Side-chain requirements of a nanobody against an Acinetobacter BLUF domain-containing protein

Target, a BLUF domain-containing protein from Acinetobacter: MMFQLCYVSTSASSENEILMDLRDILGEARDFNVQHDITGVLYFADKYFFQCLEGDEDAIKILYEKLKNDKRHYELRNFQPKTIQTAHFSKWAMKYVNRSGDVHDYFKSLGLDGFQPYELKDEEIDHFLVKLYELNADQV

Starting nanobody: QVQLVESGGGLVQAGGSLRLSCAASGSIFRNSDVGWYRQAPGKQRELVAAIDSEGSAQYADSVKGRFTLSRDNAKNTVYLQMNSLKPEDTAVYYCNVISADDYWGQGTQVTVSS

Co-folded model of the target and the binder:
Amino acid sequence: MMFQLCYVSTSASSENEILMDLRDILGEARDFNVQHDITGVLYFADKYFFQCLEGDEDAIKILYEKLKNDKRHYELRNFQPKTIQTAHFSKWAMKYVNRSGDVHDYFKSLGLDGFQPYELKDEEIDHFLVKLYELNADQV
Amino acid sequence: QVQLVESGGGLVQAGGSLRLSCAASGSIFRNSDVGWYRQAPGKQRELVAAIDSEGSAQYADSVKGRFTLSRDNAKNTVYLQMNSLKPEDTAVYYCNVISADDYWGQGTQVTVSS
């Protein structure tokens, strides 16, 4: 049994500067997550982050408190935490997904104008995670 | 594993120019945000320029106005045009996908003489 926490937030960096911050953000997230057996996904578009974290409940709660204090984003709003049987993103300490037309289309199918993660409902999260899992991660 | 290969480094006089290339294998390049990093002896590697999959580029303050990053998706290549080079730009330059783990190629040496 694993804990799953999804949340949205707004980047404190401008759209013109966020790429310069992303390497540090991902590196720090991956380092912490490896140490604590956390896995997950990060999606960024239109100044908004969406993140899913999967693993031990206590470890994720500690991480989420650190994320609340990270000044590189603000207005964090979490969705209903869940207990899950298997991780969706077990292959990655943090999968990063670039802006994607498929995500844009998914939100349009929900009646939203593109990526508007603050408007997601709890019942829409599982399908969104499947979309994020299916998208090709950047592989180098 | 996609390979990124850096090239185009060399010795140049201060005020000169170089164009670095970052060539990638496969179609995954078109969906990647790519960064150029540099590491001078005894210093930490720093990100100097990054370009998203749509071609929008961002720069560190130390290189703004002098460096220009572009991409050619047909050739799976990202180019870093470095103008008005200074001795403090001397470093090994690396390209990598922004989202990649700490995995680095050989890089390409840029040496700017006074």

The starting nanobody sets CDR2 against the target's Glu15 to Met20 stretch and CDR3 against its helical Leu22, Arg23 and Arg30 and strand residue Tyr96. Numbering is sequential along each chain. All structures and outcomes are computed rather than measured.

1. With D33N and I98V included, the binder is predicted to underperform the starting design. Its Asp33 lay against target Leu19, and its Ile98 against target Leu22 and Arg23. The variant has no reliable pose, so either the lost charge or the shorter side chain may be responsible.

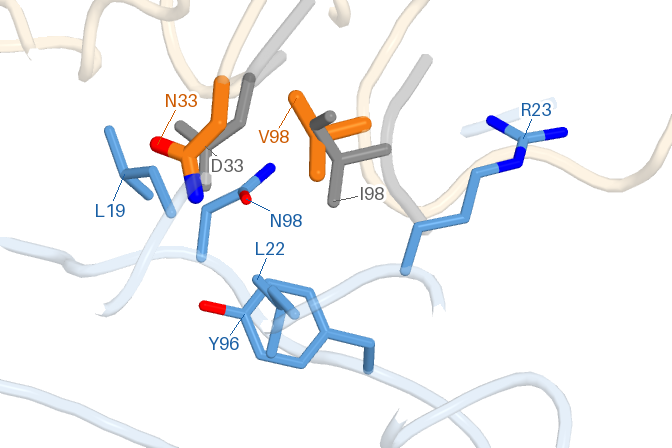
D33N and I98V near target Leu19, Leu22 and Arg23, with old side chains gray, new ones orange and target residues blue. Only one of the repeated predictions is pictured each time, with dashes for its possible hydrogen bonds; the text goes by what most predictions agree on, which may be fewer bonds.

2. The A50V and D102S mutations compromise predicted affinity. Binder Ala50 rested on target Leu19, while Asp102 had no steady partner. Valine may crowd the leucine, but the model cannot place this variant with confidence.

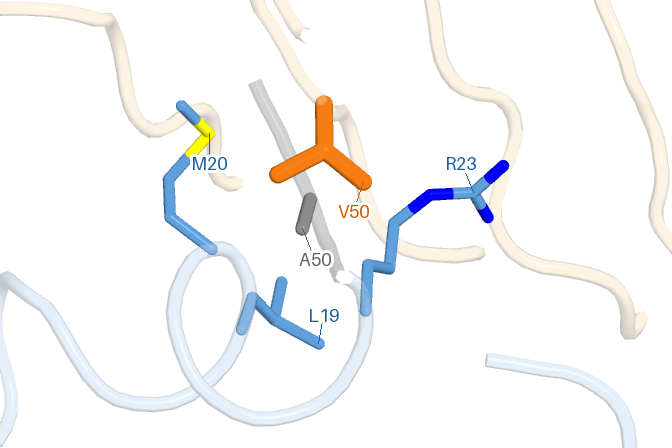
A50V beside target Leu19, Met20 and Arg23.

3. For N96L with D101P, the computed effect is neutral. Binder position 96 still grazes target Arg23, and proline gives up the salt bridge from Asp101 to target Arg30, suggesting that this bridge is dispensable. The starting design is retained.

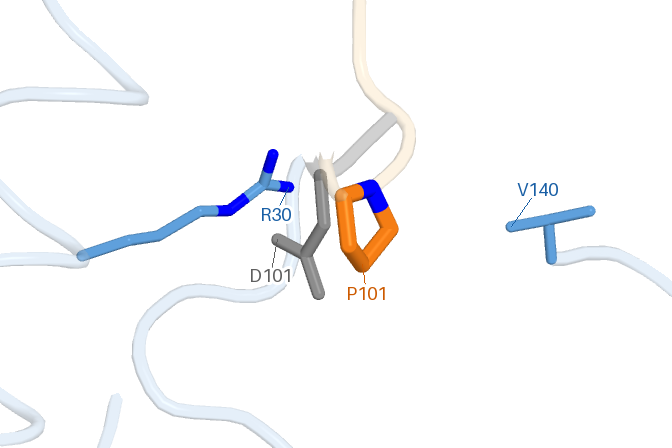
D101P near target Arg30 and Val140.

4. Carrying D33R and S99R, the binder is expected to fall behind the starting design. Its Ser99 touched target Tyr96 and made a backbone hydrogen bond to target Arg30. No dependable pose emerges, but long cationic side chains plausibly suit this arginine-bearing helix poorly.

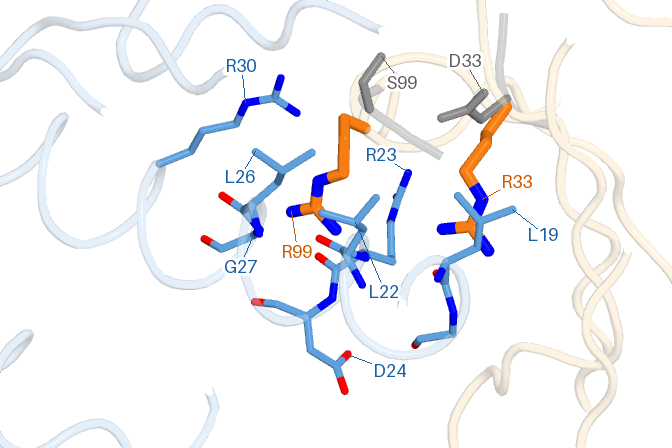
S99R and D33R laid onto the earlier pose, by target Leu19, Arg23 and Arg30.

5. The I28V, N31S and I51V mutations spare modelled affinity and are not kept. Binder Val28 loses contact with target Gln139, Ser31 loses a backbone hydrogen bond to target Asn98, and position 51 still skims target Leu19. These CDR1 contacts appear to contribute little.

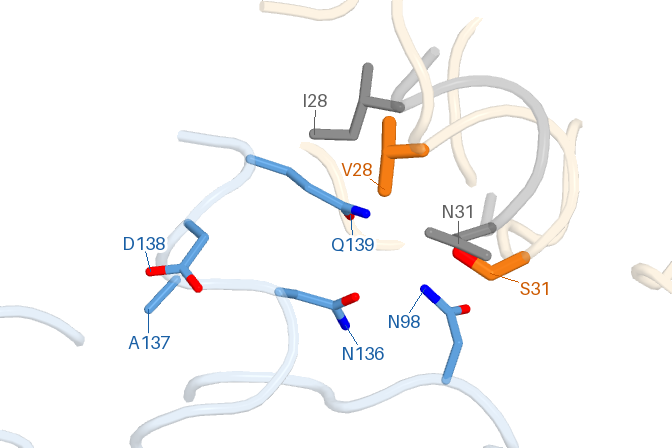
I28V and N31S near target Asn98 and Gln139.

6. For N31Q with A50G, the predicted effect is neutral, and neither is retained. Binder Gln31 forfeits the hydrogen bond to target Asn98, and Gly50 scarcely reaches target Leu19. Position 50 may tolerate shrinking better than growing.

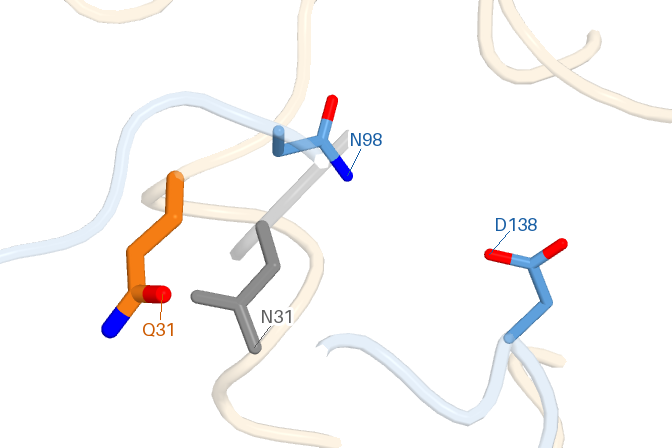
N31Q near target Asn98 and Asp138.

7. With D33G, Y59D and N96Q, the binder is predicted to trail the starting design. Glycine removes the side chain that met target Leu19, whereas binder Tyr59 and Asn96 only brushed the target. Without a trustworthy pose, the cause remains open.

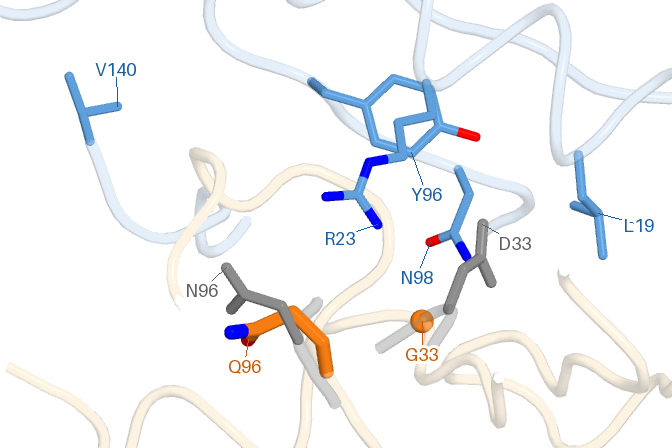
D33G and N96Q near target Leu19, Arg23 and Tyr96.

8. The F29R, Q58N and S99A mutations greatly boost predicted affinity and are carried forward. Binder Asn58 hydrogen-bonds to the target backbone at Glu15, Ile18 and Leu19, where glutamine reached Glu15, Asn16, Leu19 and Met20. Binder Ala99 keeps serine's contacts, Arg29 grazes the target's C-terminal loop, and Leu47 gains contact with target Arg23. The shorter amide may fit this backbone better, although no mutation is tested alone.

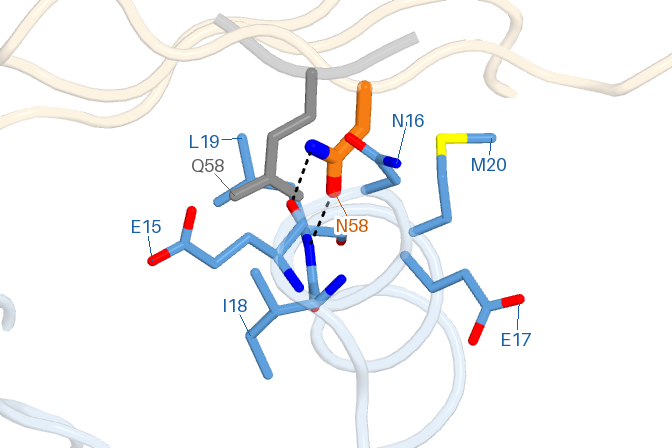
Q58N against target Glu15 through Met20.

9. For Y59H, V97H and I98P, the computed effect is strongly unfavorable. Binder Tyr59 and Val97 made only glancing contacts, but Ile98 held target Arg23 through packing and a backbone hydrogen bond. Proline could distort that backbone, though no reliable pose confirms this.

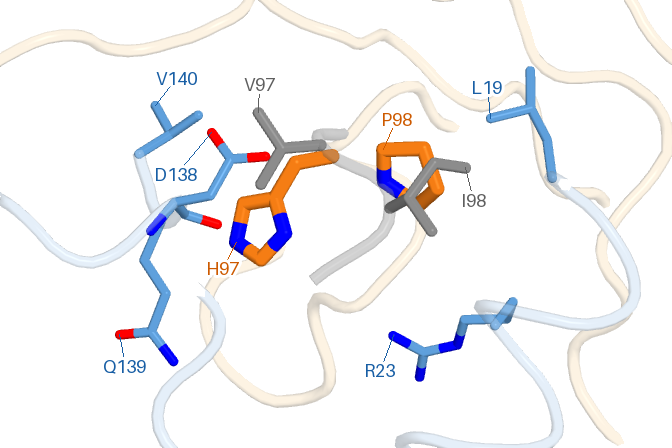
I98P and V97H laid onto the earlier pose, near target Arg23 and Asp138.

10. With R29H and D33G included, the binder is expected to fall far short of the best design so far. Its Asp33 touched target Leu19 and hydrogen-bonded to target Asn98, while its Arg29 was peripheral. Losing the aspartate seems the likelier cause, but the variant's placement is uncertain.

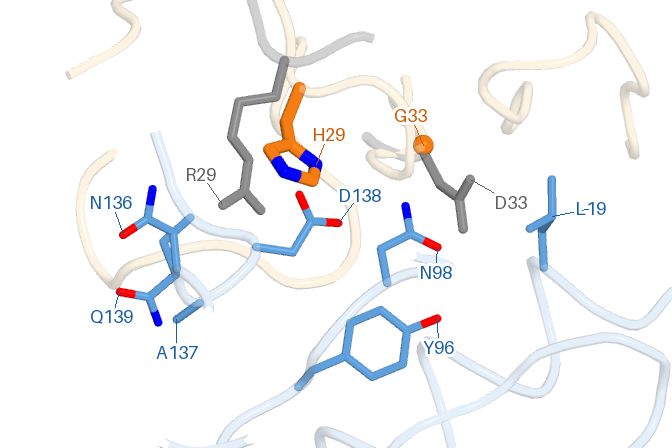
D33G and R29H laid onto the earlier pose, near target Leu19, Asn98 and Asn136.

11. The S32A and D102E mutations raise modelled affinity and are kept. Binder Ala32 has no steady contact and Glu102 only skims target Arg30, so the benefit may come from an accompanying shift in pose. Binder Asp33 leaves target Leu19 and gains hydrogen bonds to target Tyr96 and, through its backbone, Arg23. Binder Arg29 now bonds to target Asn136.

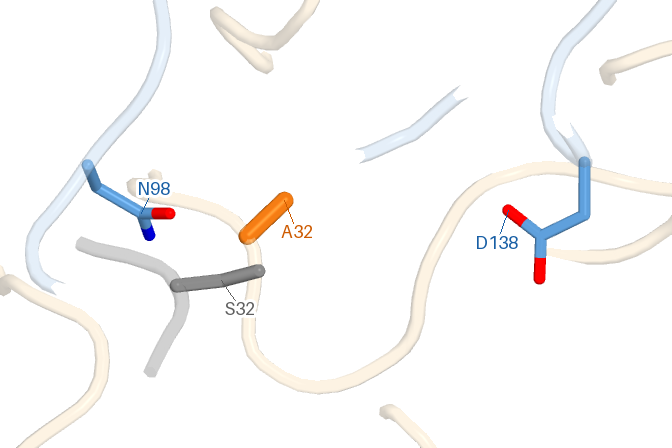
S32A near target Asn98 and Asp138.

12. For I28V with D101H, the predicted effect is neutral, and neither is adopted. Binder Val28 stays peripheral, while His101 settles against target Trp92, which aspartate only grazed. This may offset the hydrogen bonds lost from binder Asp33 to target Tyr96 and from binder Ala100 to Trp92.

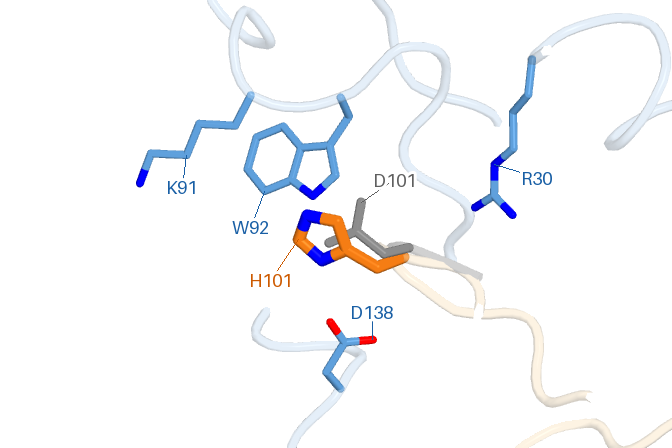
D101H near target Arg30 and Trp92.

13. Given D33Y and I98T, the binder is predicted to lag far behind the best design so far. Its Tyr33 exchanges aspartate's hydrogen bonds for one to the target's Leu19 backbone and packing along that helix. Its Thr98 merely brushes target Arg23, Leu26 and Tyr96, suggesting that a smaller, polar residue cannot replace isoleucine's packing there.

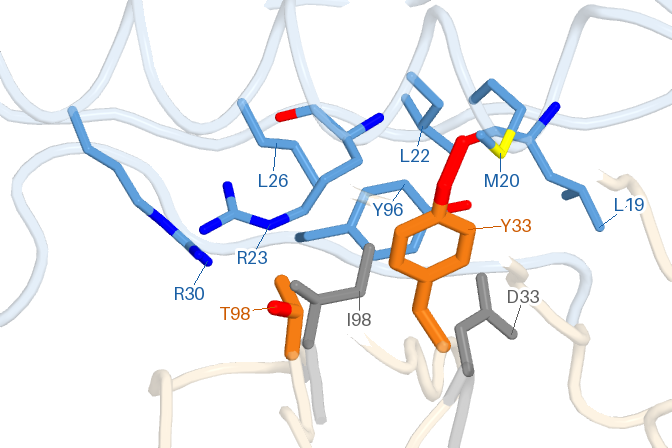
D33Y and I98T among target Leu19, Arg23, Leu26 and Tyr96.

14. The S27Y, I98F and A99V mutations reduce computed affinity. Binder Tyr27 reaches target Val140 and Val99 keeps its backbone bond to target Arg30, but Phe98 trades target Tyr96 for Arg30. Binder Asp33 also loses target Tyr96, and Ala100 no longer packs against target Trp92, so added bulk may unseat CDR3.

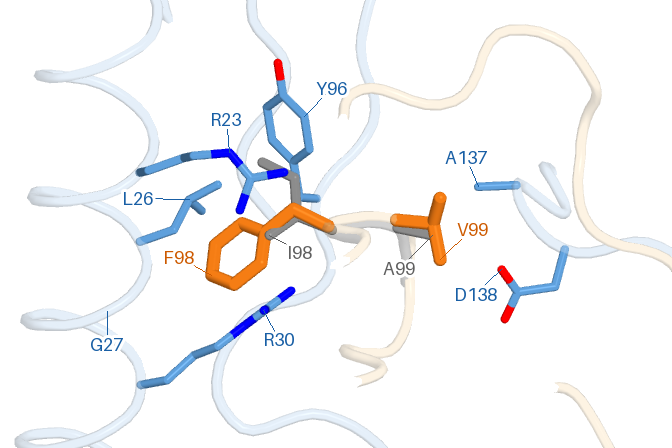
I98F and A99V near target Arg23, Leu26, Arg30 and Tyr96.

15. For R29T with S53T, the predicted effect is favorable, and both are carried forward. Binder Thr29 abandons arginine's contacts with target Asn136 and Gln139, and position 53 still only grazes target Asn98. These local contacts do not explain the gain, which may reflect a new backbone-to-backbone hydrogen bond between binder Ala100 and target Tyr96.

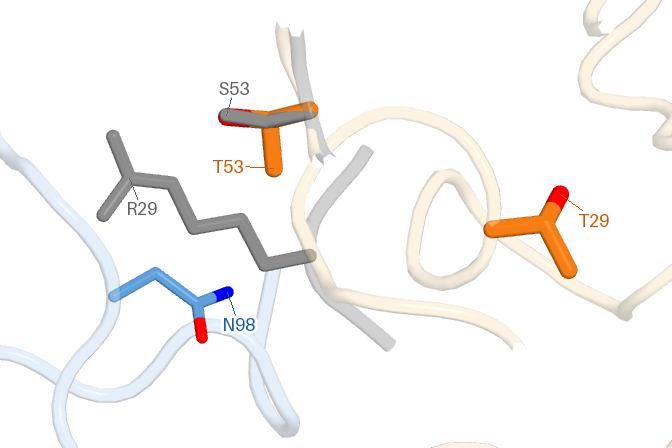
R29T and S53T with target Asn98, the old binder laid onto the new pose.

16. With A32H, I98D and A100W, the binder is expected to underperform the best design so far by a wide margin. Its His32 remains peripheral, but Asp98 loses the packing against target Arg23 and Leu26. Binder Trp100 meets target Gln139 and loses alanine's backbone bonds to target Arg30, Trp92, Tyr96 and Asp138. Charge and bulk probably disrupt a closely fitted loop.

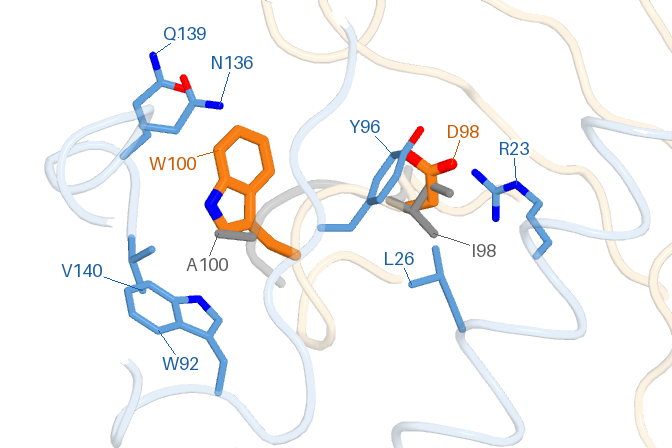
A100W and I98D near target Leu26, Trp92, Tyr96 and Gln139.

17. The N31Y and D33L mutations sharply compromise predicted affinity. Binder position 31 stays marginal, while Leu33 lies against target Leu22 and Tyr96 without aspartate's hydrogen bonds. Backbone bonds from binder Ala99 to target Arg30 and from Ala100 to target Tyr96 also disappear. Hydrophobic contact seems a poor substitute at position 33.

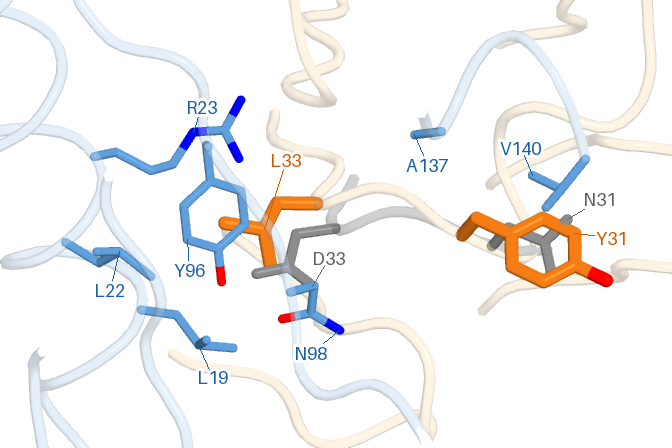
D33L and N31Y near target Leu22, Tyr96 and Asn98.

18. For N58Y with A99V, the computed effect is unfavorable. Binder Tyr58 still covers target Glu17, Leu19 and Met20 but loses the amide's hydrogen bonds. Binder Val99 touches target Gln139 and loses its backbone bond to target Arg30. Valine kept that bond in round 14, so this loss probably depends on context.

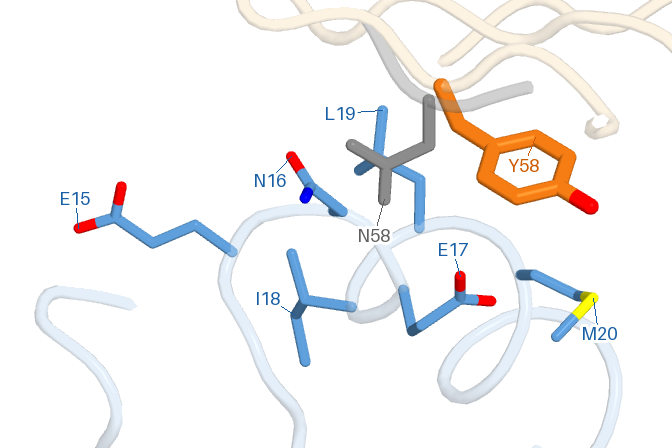
N58Y against target Glu15 through Met20.

The best design overall comes from round 15. It carries F29T, S32A, S53T, Q58N, S99A and D102E, and is predicted to bind far better than the start, with a confidently modelled interface.

Final nanobody: QVQLVESGGGLVQAGGSLRLSCAASGSITRNADVGWYRQAPGKQRELVAAIDTEGSANYADSVKGRFTLSRDNAKNTVYLQMNSLKPEDTAVYYCNVIAADEYWGQGTQVTVSS

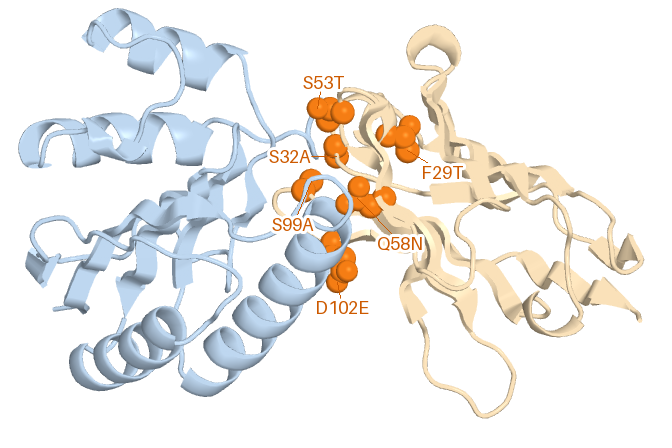
The final complex, with the target pale blue, the binder pale orange and side chains that differ from the start as orange spheres.

The predictions favor a short amide at binder position 58, bonding to the target backbone at Glu15, Ile18 and Leu19, and aspartate at 33, facing target Arg23 and Tyr96. In CDR3 they favor isoleucine at 98, against target Arg23, Leu26 and Tyr96, followed by alanines at 99 and 100, whose small size probably lets the backbone approach target Arg30, Trp92 and Tyr96. Binder positions 28 and 101 appear more tolerant.

Because mutations always came in groups, these preferences are inferences. The predictions argue against replacing binder Asp33 or Ile98, placing an aromatic ring at 58, or adding bulk at 99 and 100.